Antibody variants against a Burkholderiaceae DUF4031 protein

This site on the DUF4031 domain-containing protein from Burkholderiaceae gives an antibody little to grip. It is mostly helical and rich in alanine, whose methyl groups barely rise above the backbone, and it also carries acidic and basic side chains that a binder must pair with or leave solvated. All structures and outcomes here are computed by a structural model, so they are plausible but untested by experiment.

Target sequence: MTVYVDDMYRYQVGRLGRMKMSHLIADTTDELLAMVRAIGVNPKWIQHAGTGDEHFDIALSKRAAAIAAGAVPVTYRQCGAMNKRRKVTGSLGSPNDAIEWLENFVAGRRKSRAPASITPVSPNNSS

Starting antibody Fv: VH: QVQLVQSGAEVKKPGASVKVSCKAFGYTSLLYLIHWVRQAPGQGLEWVGWILMDPGETNYAQKFQGRVTMTRDTSISTAYMELSRLRSDDTAVYYCARLEPRRMNFGIWGQGTMVTVSS VL: DIQMTQSPSSVSASVGDRVTIACRASESVLSFLNWYQQRPGKAPQLLIYAASNLHSGVPSRFSGSGSGTDFTLTINSLQPEDFATYYCQQYYNLPWTFGGGTKLEIK

HC and LC mark the binder's heavy and light chains, each numbered sequentially. At the start, HC Leu31, Leu33, Leu52 and Leu99 cover the target helix from Ala64 to Ala69, while HC Glu57 pairs with target Lys62. LC Leu30, Phe32, Tyr92, Asn93 and Leu94 lie along the target from Asp30 to Ala38. Each design is made from the current lead and compared with it.

1. LC Phe32Ile makes predicted binding far weaker. In the starting design, this CDR-L1 ring rests against target Asp30, Glu31 and Ala34. With isoleucine, the antibody cannot be placed reliably. Both residues are hydrophobic, so the breadth of the flat ring probably matters.

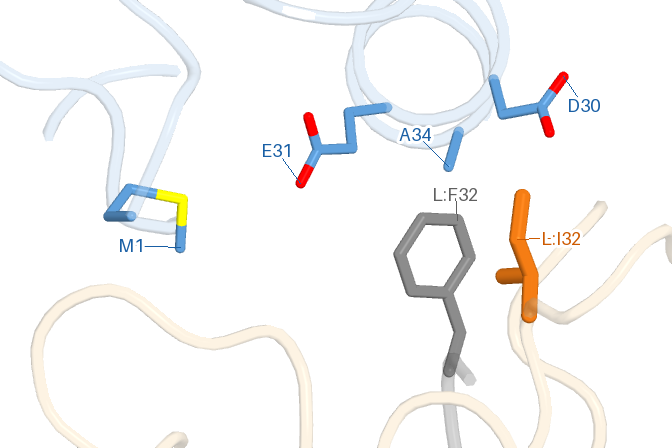
LC Phe32Ile, with the old side chain in gray, the new one in orange, and target Met1, Asp30, Glu31 and Ala34 in blue. In every panel, a dashed line is a polar contact in that particular model; a bond that most other predictions lack is treated as absent in the text.

2. With HC Asp54Trp, the design ranks lower. The CDR-H2 aspartate only grazes target Ala64, and the tryptophan version has no dependable bound arrangement. The indole may be too bulky here, but the contacts do not establish a cause.

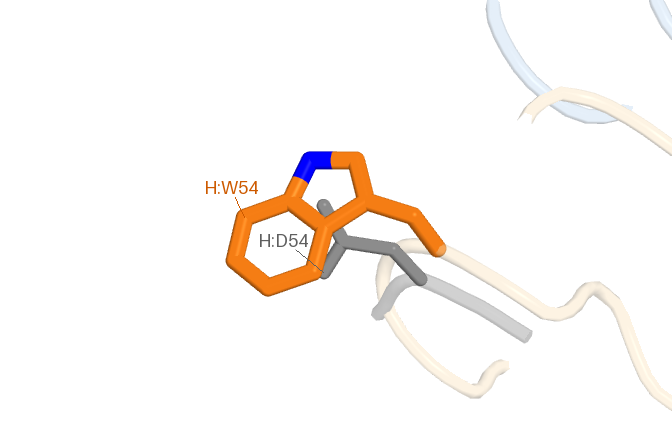
HC Asp54Trp, with no target residue near enough to draw.

3. HC Arg103Lys leaves predicted affinity about level, and the change is not kept. The CDR-H3 arginine brushes target Ala69 and Gly70, while lysine makes no consistent contact. The charge is preserved, and there is apparently little interaction to lose.

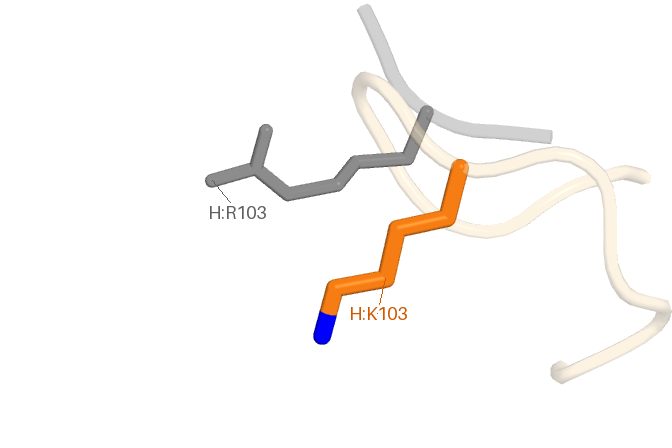
HC Arg103Lys, with no target residue within drawing range.

4. HC Leu31Asp sends computed binding sharply down. The CDR-H1 leucine lies against target Ala64 and Ile67, whereas aspartate leaves the complex poorly defined. A carboxylate facing these nonpolar side chains would shed water without gaining a partner, which likely explains the loss.

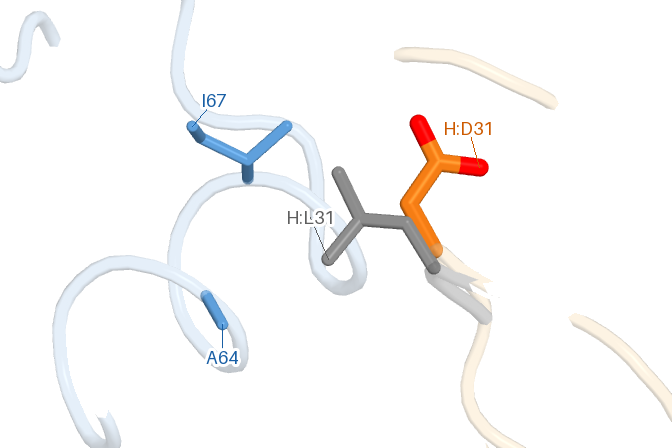
HC Leu31Asp beside target Ala64 and Ile67.

5. HC Trp50Tyr ranks about the same, so tryptophan stays. In CDR-H2, it hydrogen bonds to the backbone of target Ala38 and leans on Ile39. Tyrosine bonds to the Ile39 backbone instead. Elsewhere, HC Arg102 and LC Tyr92 gain hydrogen bonds to target Ala69 and Arg37 respectively, and LC Trp96 replaces LC Leu94 against target Ala38. Either aromatic donor seems able to serve this stretch of backbone.

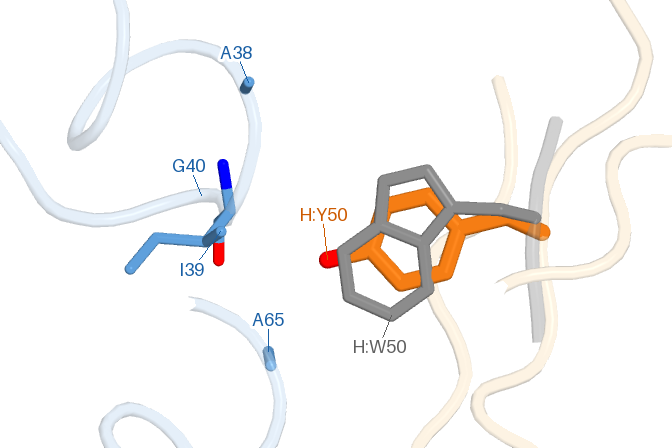
HC Trp50Tyr with target Ala38, Ile39, Gly40 and Ala65.

6. For LC Asn93Glu, predicted affinity is lower. The CDR-L3 asparagine sits against target Arg37. Glutamate might be expected to form a salt bridge there, but no trustworthy placement emerges. A nearby opposite charge does not guarantee a gain, perhaps because the longer side chain fits poorly.

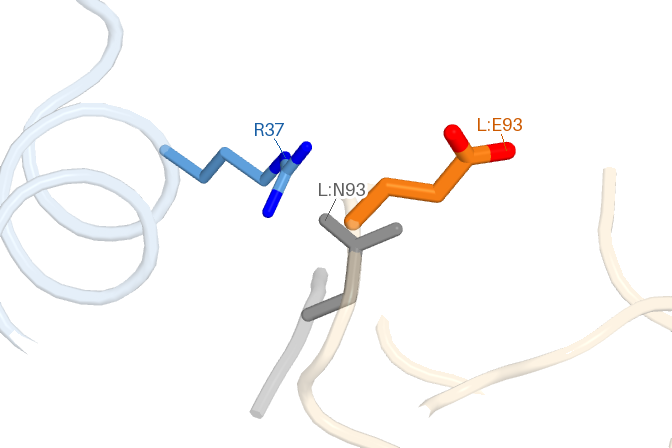
LC Asn93Glu next to target Arg37.

7. With HC Leu33Trp, the modelled interface deteriorates severely. The CDR-H1 leucine covers target Ala68 and Ala69, and the tryptophan design finds no settled position on the target. Alanines on a helix have little freedom to move aside, so the fused rings are probably too large.

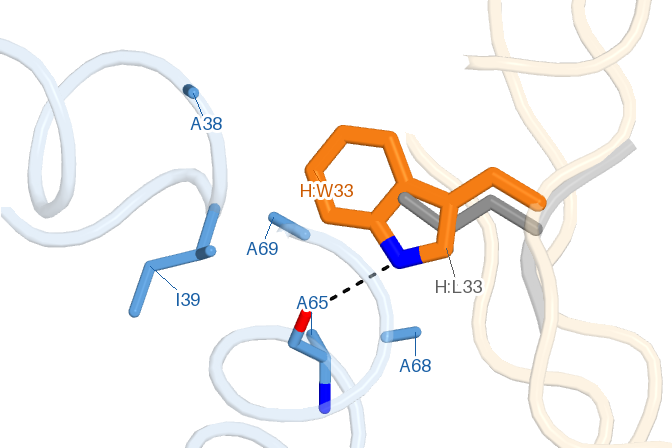
HC Leu33Trp among target Ala38, Ile39, Ala65, Ala68 and Ala69.

8. HC Arg102Met weakens predicted binding. The CDR-H3 arginine only skims target Gly70, Ala71 and Val72. Methionine contacts Gly70 and forms a backbone-to-backbone hydrogen bond with target Ala69, while LC Trp96 reaches target Ala38. These additions do not bring a gain, possibly because losing the positive charge costs more.

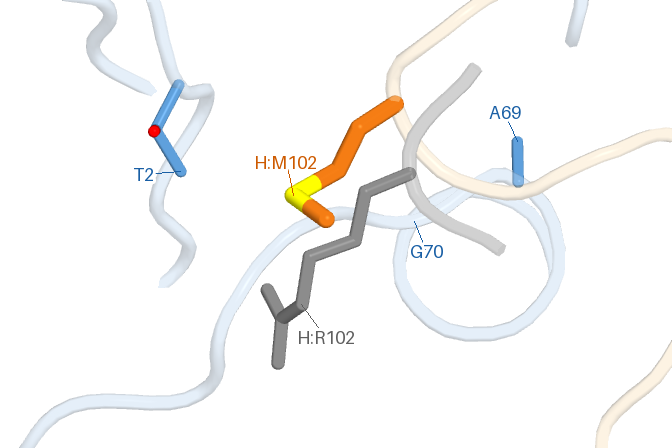
HC Arg102Met near target Thr2, Ala69 and Gly70, with the old binder superimposed on the new pose.

9. HC Arg102Lys strengthens predicted binding, and this design becomes the current lead. In place of arginine's glancing contacts, lysine rests on target Gly70 and bonds backbone to backbone with Ala69. HC Leu31 also extends to target Ala68. Methionine makes the same local contacts, so the backbone bond alone cannot explain the gain. Combining it with a flexible, positive side chain may be what helps.

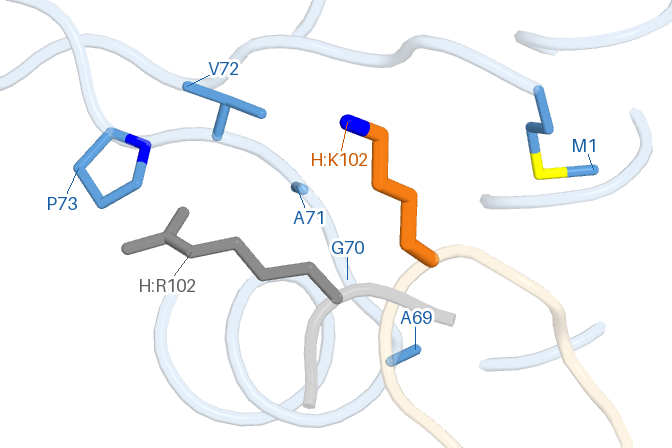
HC Arg102Lys with target Met1 and the stretch from Ala69 to Pro73.

10. After LC Tyr92Trp, computed binding is essentially unchanged, and tyrosine is retained. Tyrosine lies against target Arg37 and bonds to it through the binder's backbone. Tryptophan spreads over target Asp30, Leu33, Ala34 and Arg37 but gives up that bond. HC Lys102 also loses its bond to target Ala69, and HC Leu31 leaves target Ala68. The gains and losses appear to cancel.

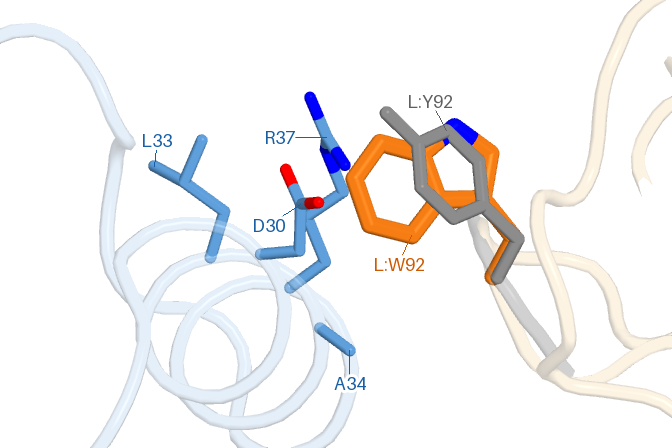
LC Tyr92Trp alongside target Asp30, Leu33, Ala34 and Arg37.

11. HC Leu99Thr ranks far lower. The CDR-H3 leucine touches target Ala69, and with threonine the binding arrangement becomes uncertain. A shorter, more polar side chain probably covers that methyl group poorly, though it might also alter the shape of the loop.

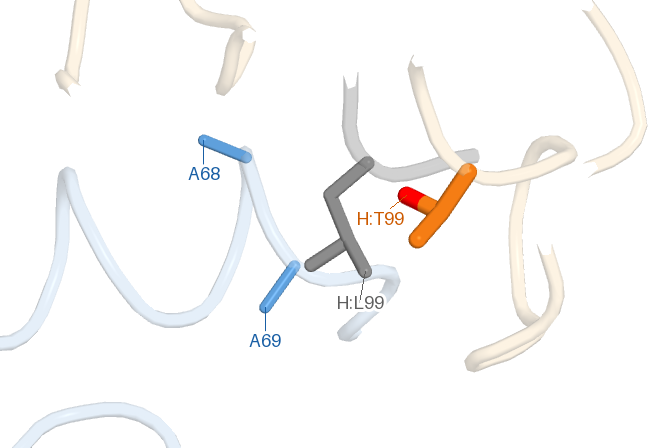
HC Leu99Thr near target Ala68 and Ala69.

12. With HC Tyr32Phe, computed binding goes down. Both rings make only marginal contact with target Ala68, so the contacts do not explain the result. The hydroxyl may matter to the antibody's own structure.

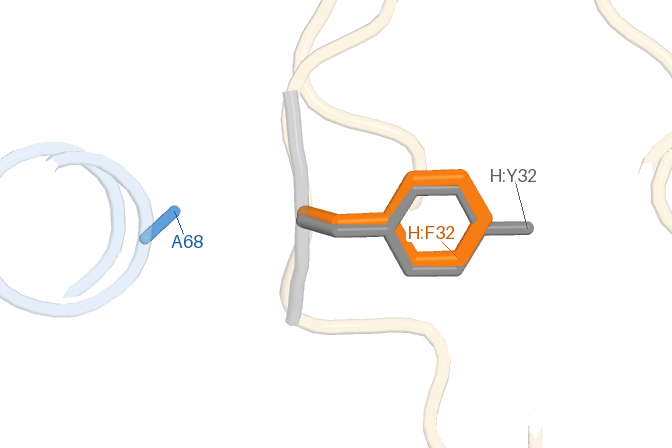
HC Tyr32Phe beside target Ala68.

13. HC Leu33Phe gives higher predicted affinity and joins HC Arg102Lys in the current lead. Phenylalanine keeps leucine's contacts with target Ala68 and Ala69 and adds Ala65. The gain comes although HC Glu57 loses its hydrogen bond to target Ser61, HC Leu99 leaves target Ala69 and LC Leu94 leaves target Arg37. Read with design 7, this suggests a size window: a single ring spans the alanines better than leucine, while an indole overfills the space.

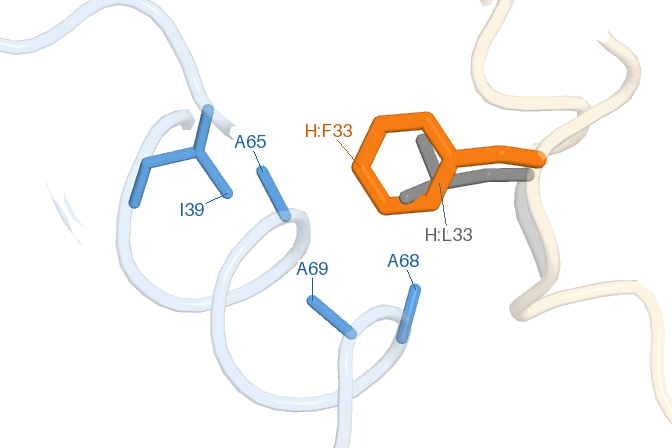
HC Leu33Phe with target Ile39, Ala65, Ala68 and Ala69.

14. For HC Lys102Asn, predicted binding is much weaker. In the current lead, lysine touches target Met1 and bonds to the backbone of Ala69. Asparagine makes only a faint contact with target Gly70. LC Phe32 gains contact with target Glu31 and LC Asn93 bonds to target Arg37, but these do not compensate. A short, neutral residue seems unable to hold this part of the loop against the target.

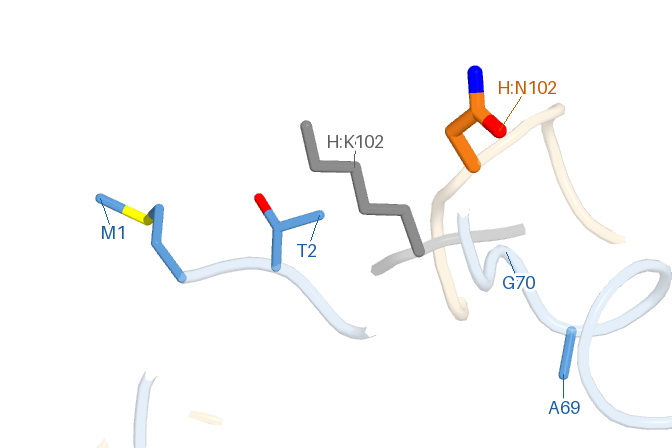
HC Lys102Asn near target Met1, Thr2, Ala69 and Gly70.

15. With LC Leu30Val, the modelled interface improves, and the change is carried forward. Both CDR-L1 residues contact target Asp30, so the differences lie elsewhere. LC Phe32 meets target Glu31, HC Leu99 returns to target Ala69, and HC Lys102 adds a backbone bond to target Met1. Meanwhile HC Leu52 leaves target Ala64, and HC Met104 leaves target Met35 and Ala38. The smaller side chain may let the whole antibody settle differently.

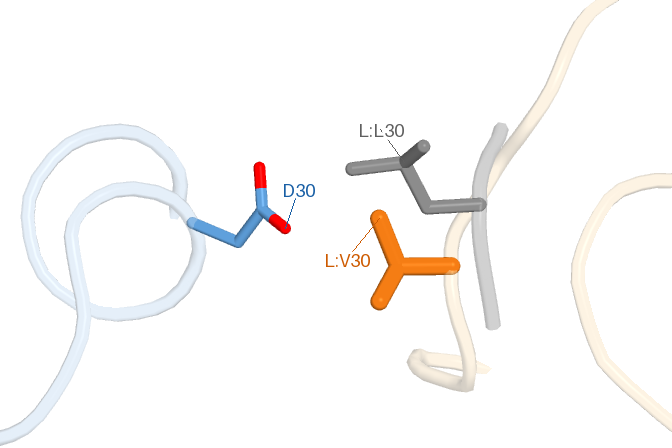
LC Leu30Val next to target Asp30.

16. HC Lys102Arg makes no appreciable difference to predicted affinity, and lysine remains. Arginine keeps the backbone bond with target Ala69 but not the one with Met1. Lysine's advantage in design 9 therefore seems to depend on context: with HC Phe33 and LC Val30 present, arginine also holds the Ala69 bond.

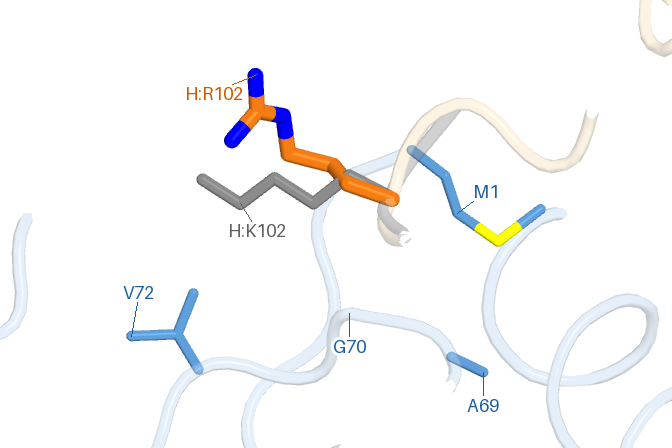
HC Lys102Arg with target Met1, Ala69, Gly70 and Val72.

17. LC Phe32Asn drives computed binding steeply down. The ring covers target Asp30, Glu31 and Ala34, whereas asparagine scarcely reaches Ala34. HC Lys102 and LC Tyr92 lose their bonds to target Met1 and Arg37 respectively, and HC Met104 shifts from target Met1 to Met35 and Ala38. Together with design 1, this suggests that the ring helps position both chains.

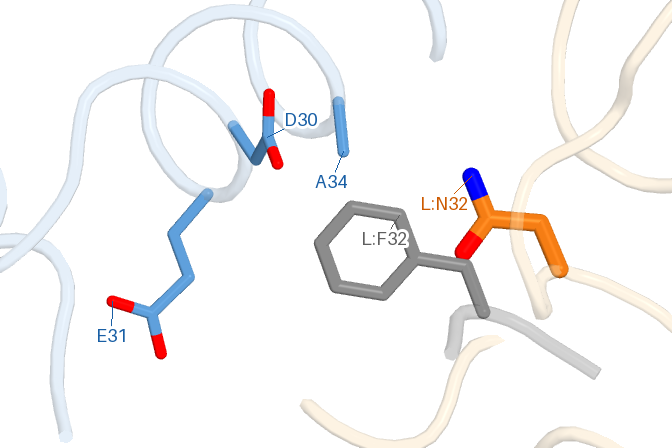
LC Phe32Asn beside target Asp30, Glu31 and Ala34.

The best design overall is design 15, HC Leu33Phe + HC Arg102Lys + LC Leu30Val. It ranks far higher than the start, and its interface is predicted with confidence.

Final sequence: VH: QVQLVQSGAEVKKPGASVKVSCKAFGYTSLLYFIHWVRQAPGQGLEWVGWILMDPGETNYAQKFQGRVTMTRDTSISTAYMELSRLRSDDTAVYYCARLEPKRMNFGIWGQGTMVTVSS VL: DIQMTQSPSSVSASVGDRVTIACRASESVVSFLNWYQQRPGKAPQLLIYAASNLHSGVPSRFSGSGSGTDFTLTINSLQPEDFATYYCQQYYNLPWTFGGGTKLEIK

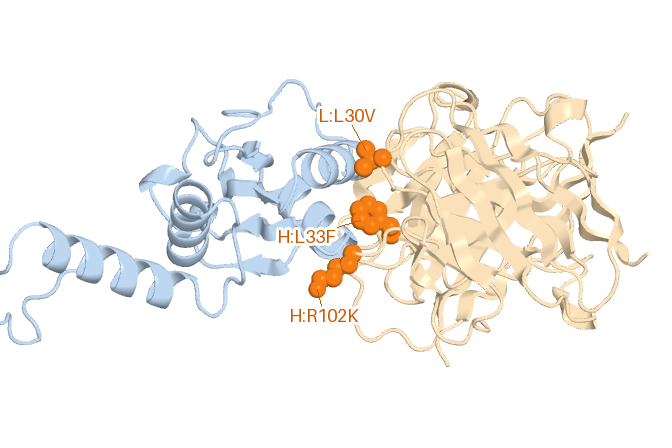
The whole final complex, with the target in pale blue, the binder in pale orange and the side chains that differ from the start as orange spheres.

The predictions favor closely fitted nonpolar cover for the target's alanines. Over target Ala64 to Ala69, that means leucine at HC 31 and HC 99 and phenylalanine at HC 33. Over target Asp30 to Ala34, it means phenylalanine at LC 32, with a compact valine at LC 30. Near the target backbone, they favor an aromatic hydrogen bond donor at HC 50 and a long, positive residue at HC 102, whose own backbone pairs with target Ala69. Lysine serves there, as does arginine in the final setting. LC 92 accepts tyrosine or tryptophan against target Arg37. The salt bridge from HC Glu57 to target Lys62 persists, though no design tests it directly.

The largest predicted penalties come from a carboxylate at HC 31, an oversized ring at HC 33, short polar residues at HC 99 or HC 102, and loss of the ring at LC 32. The predictions also disfavor tryptophan at HC 54, glutamate at LC 93, methionine at HC 102 and removal of the HC Tyr32 hydroxyl.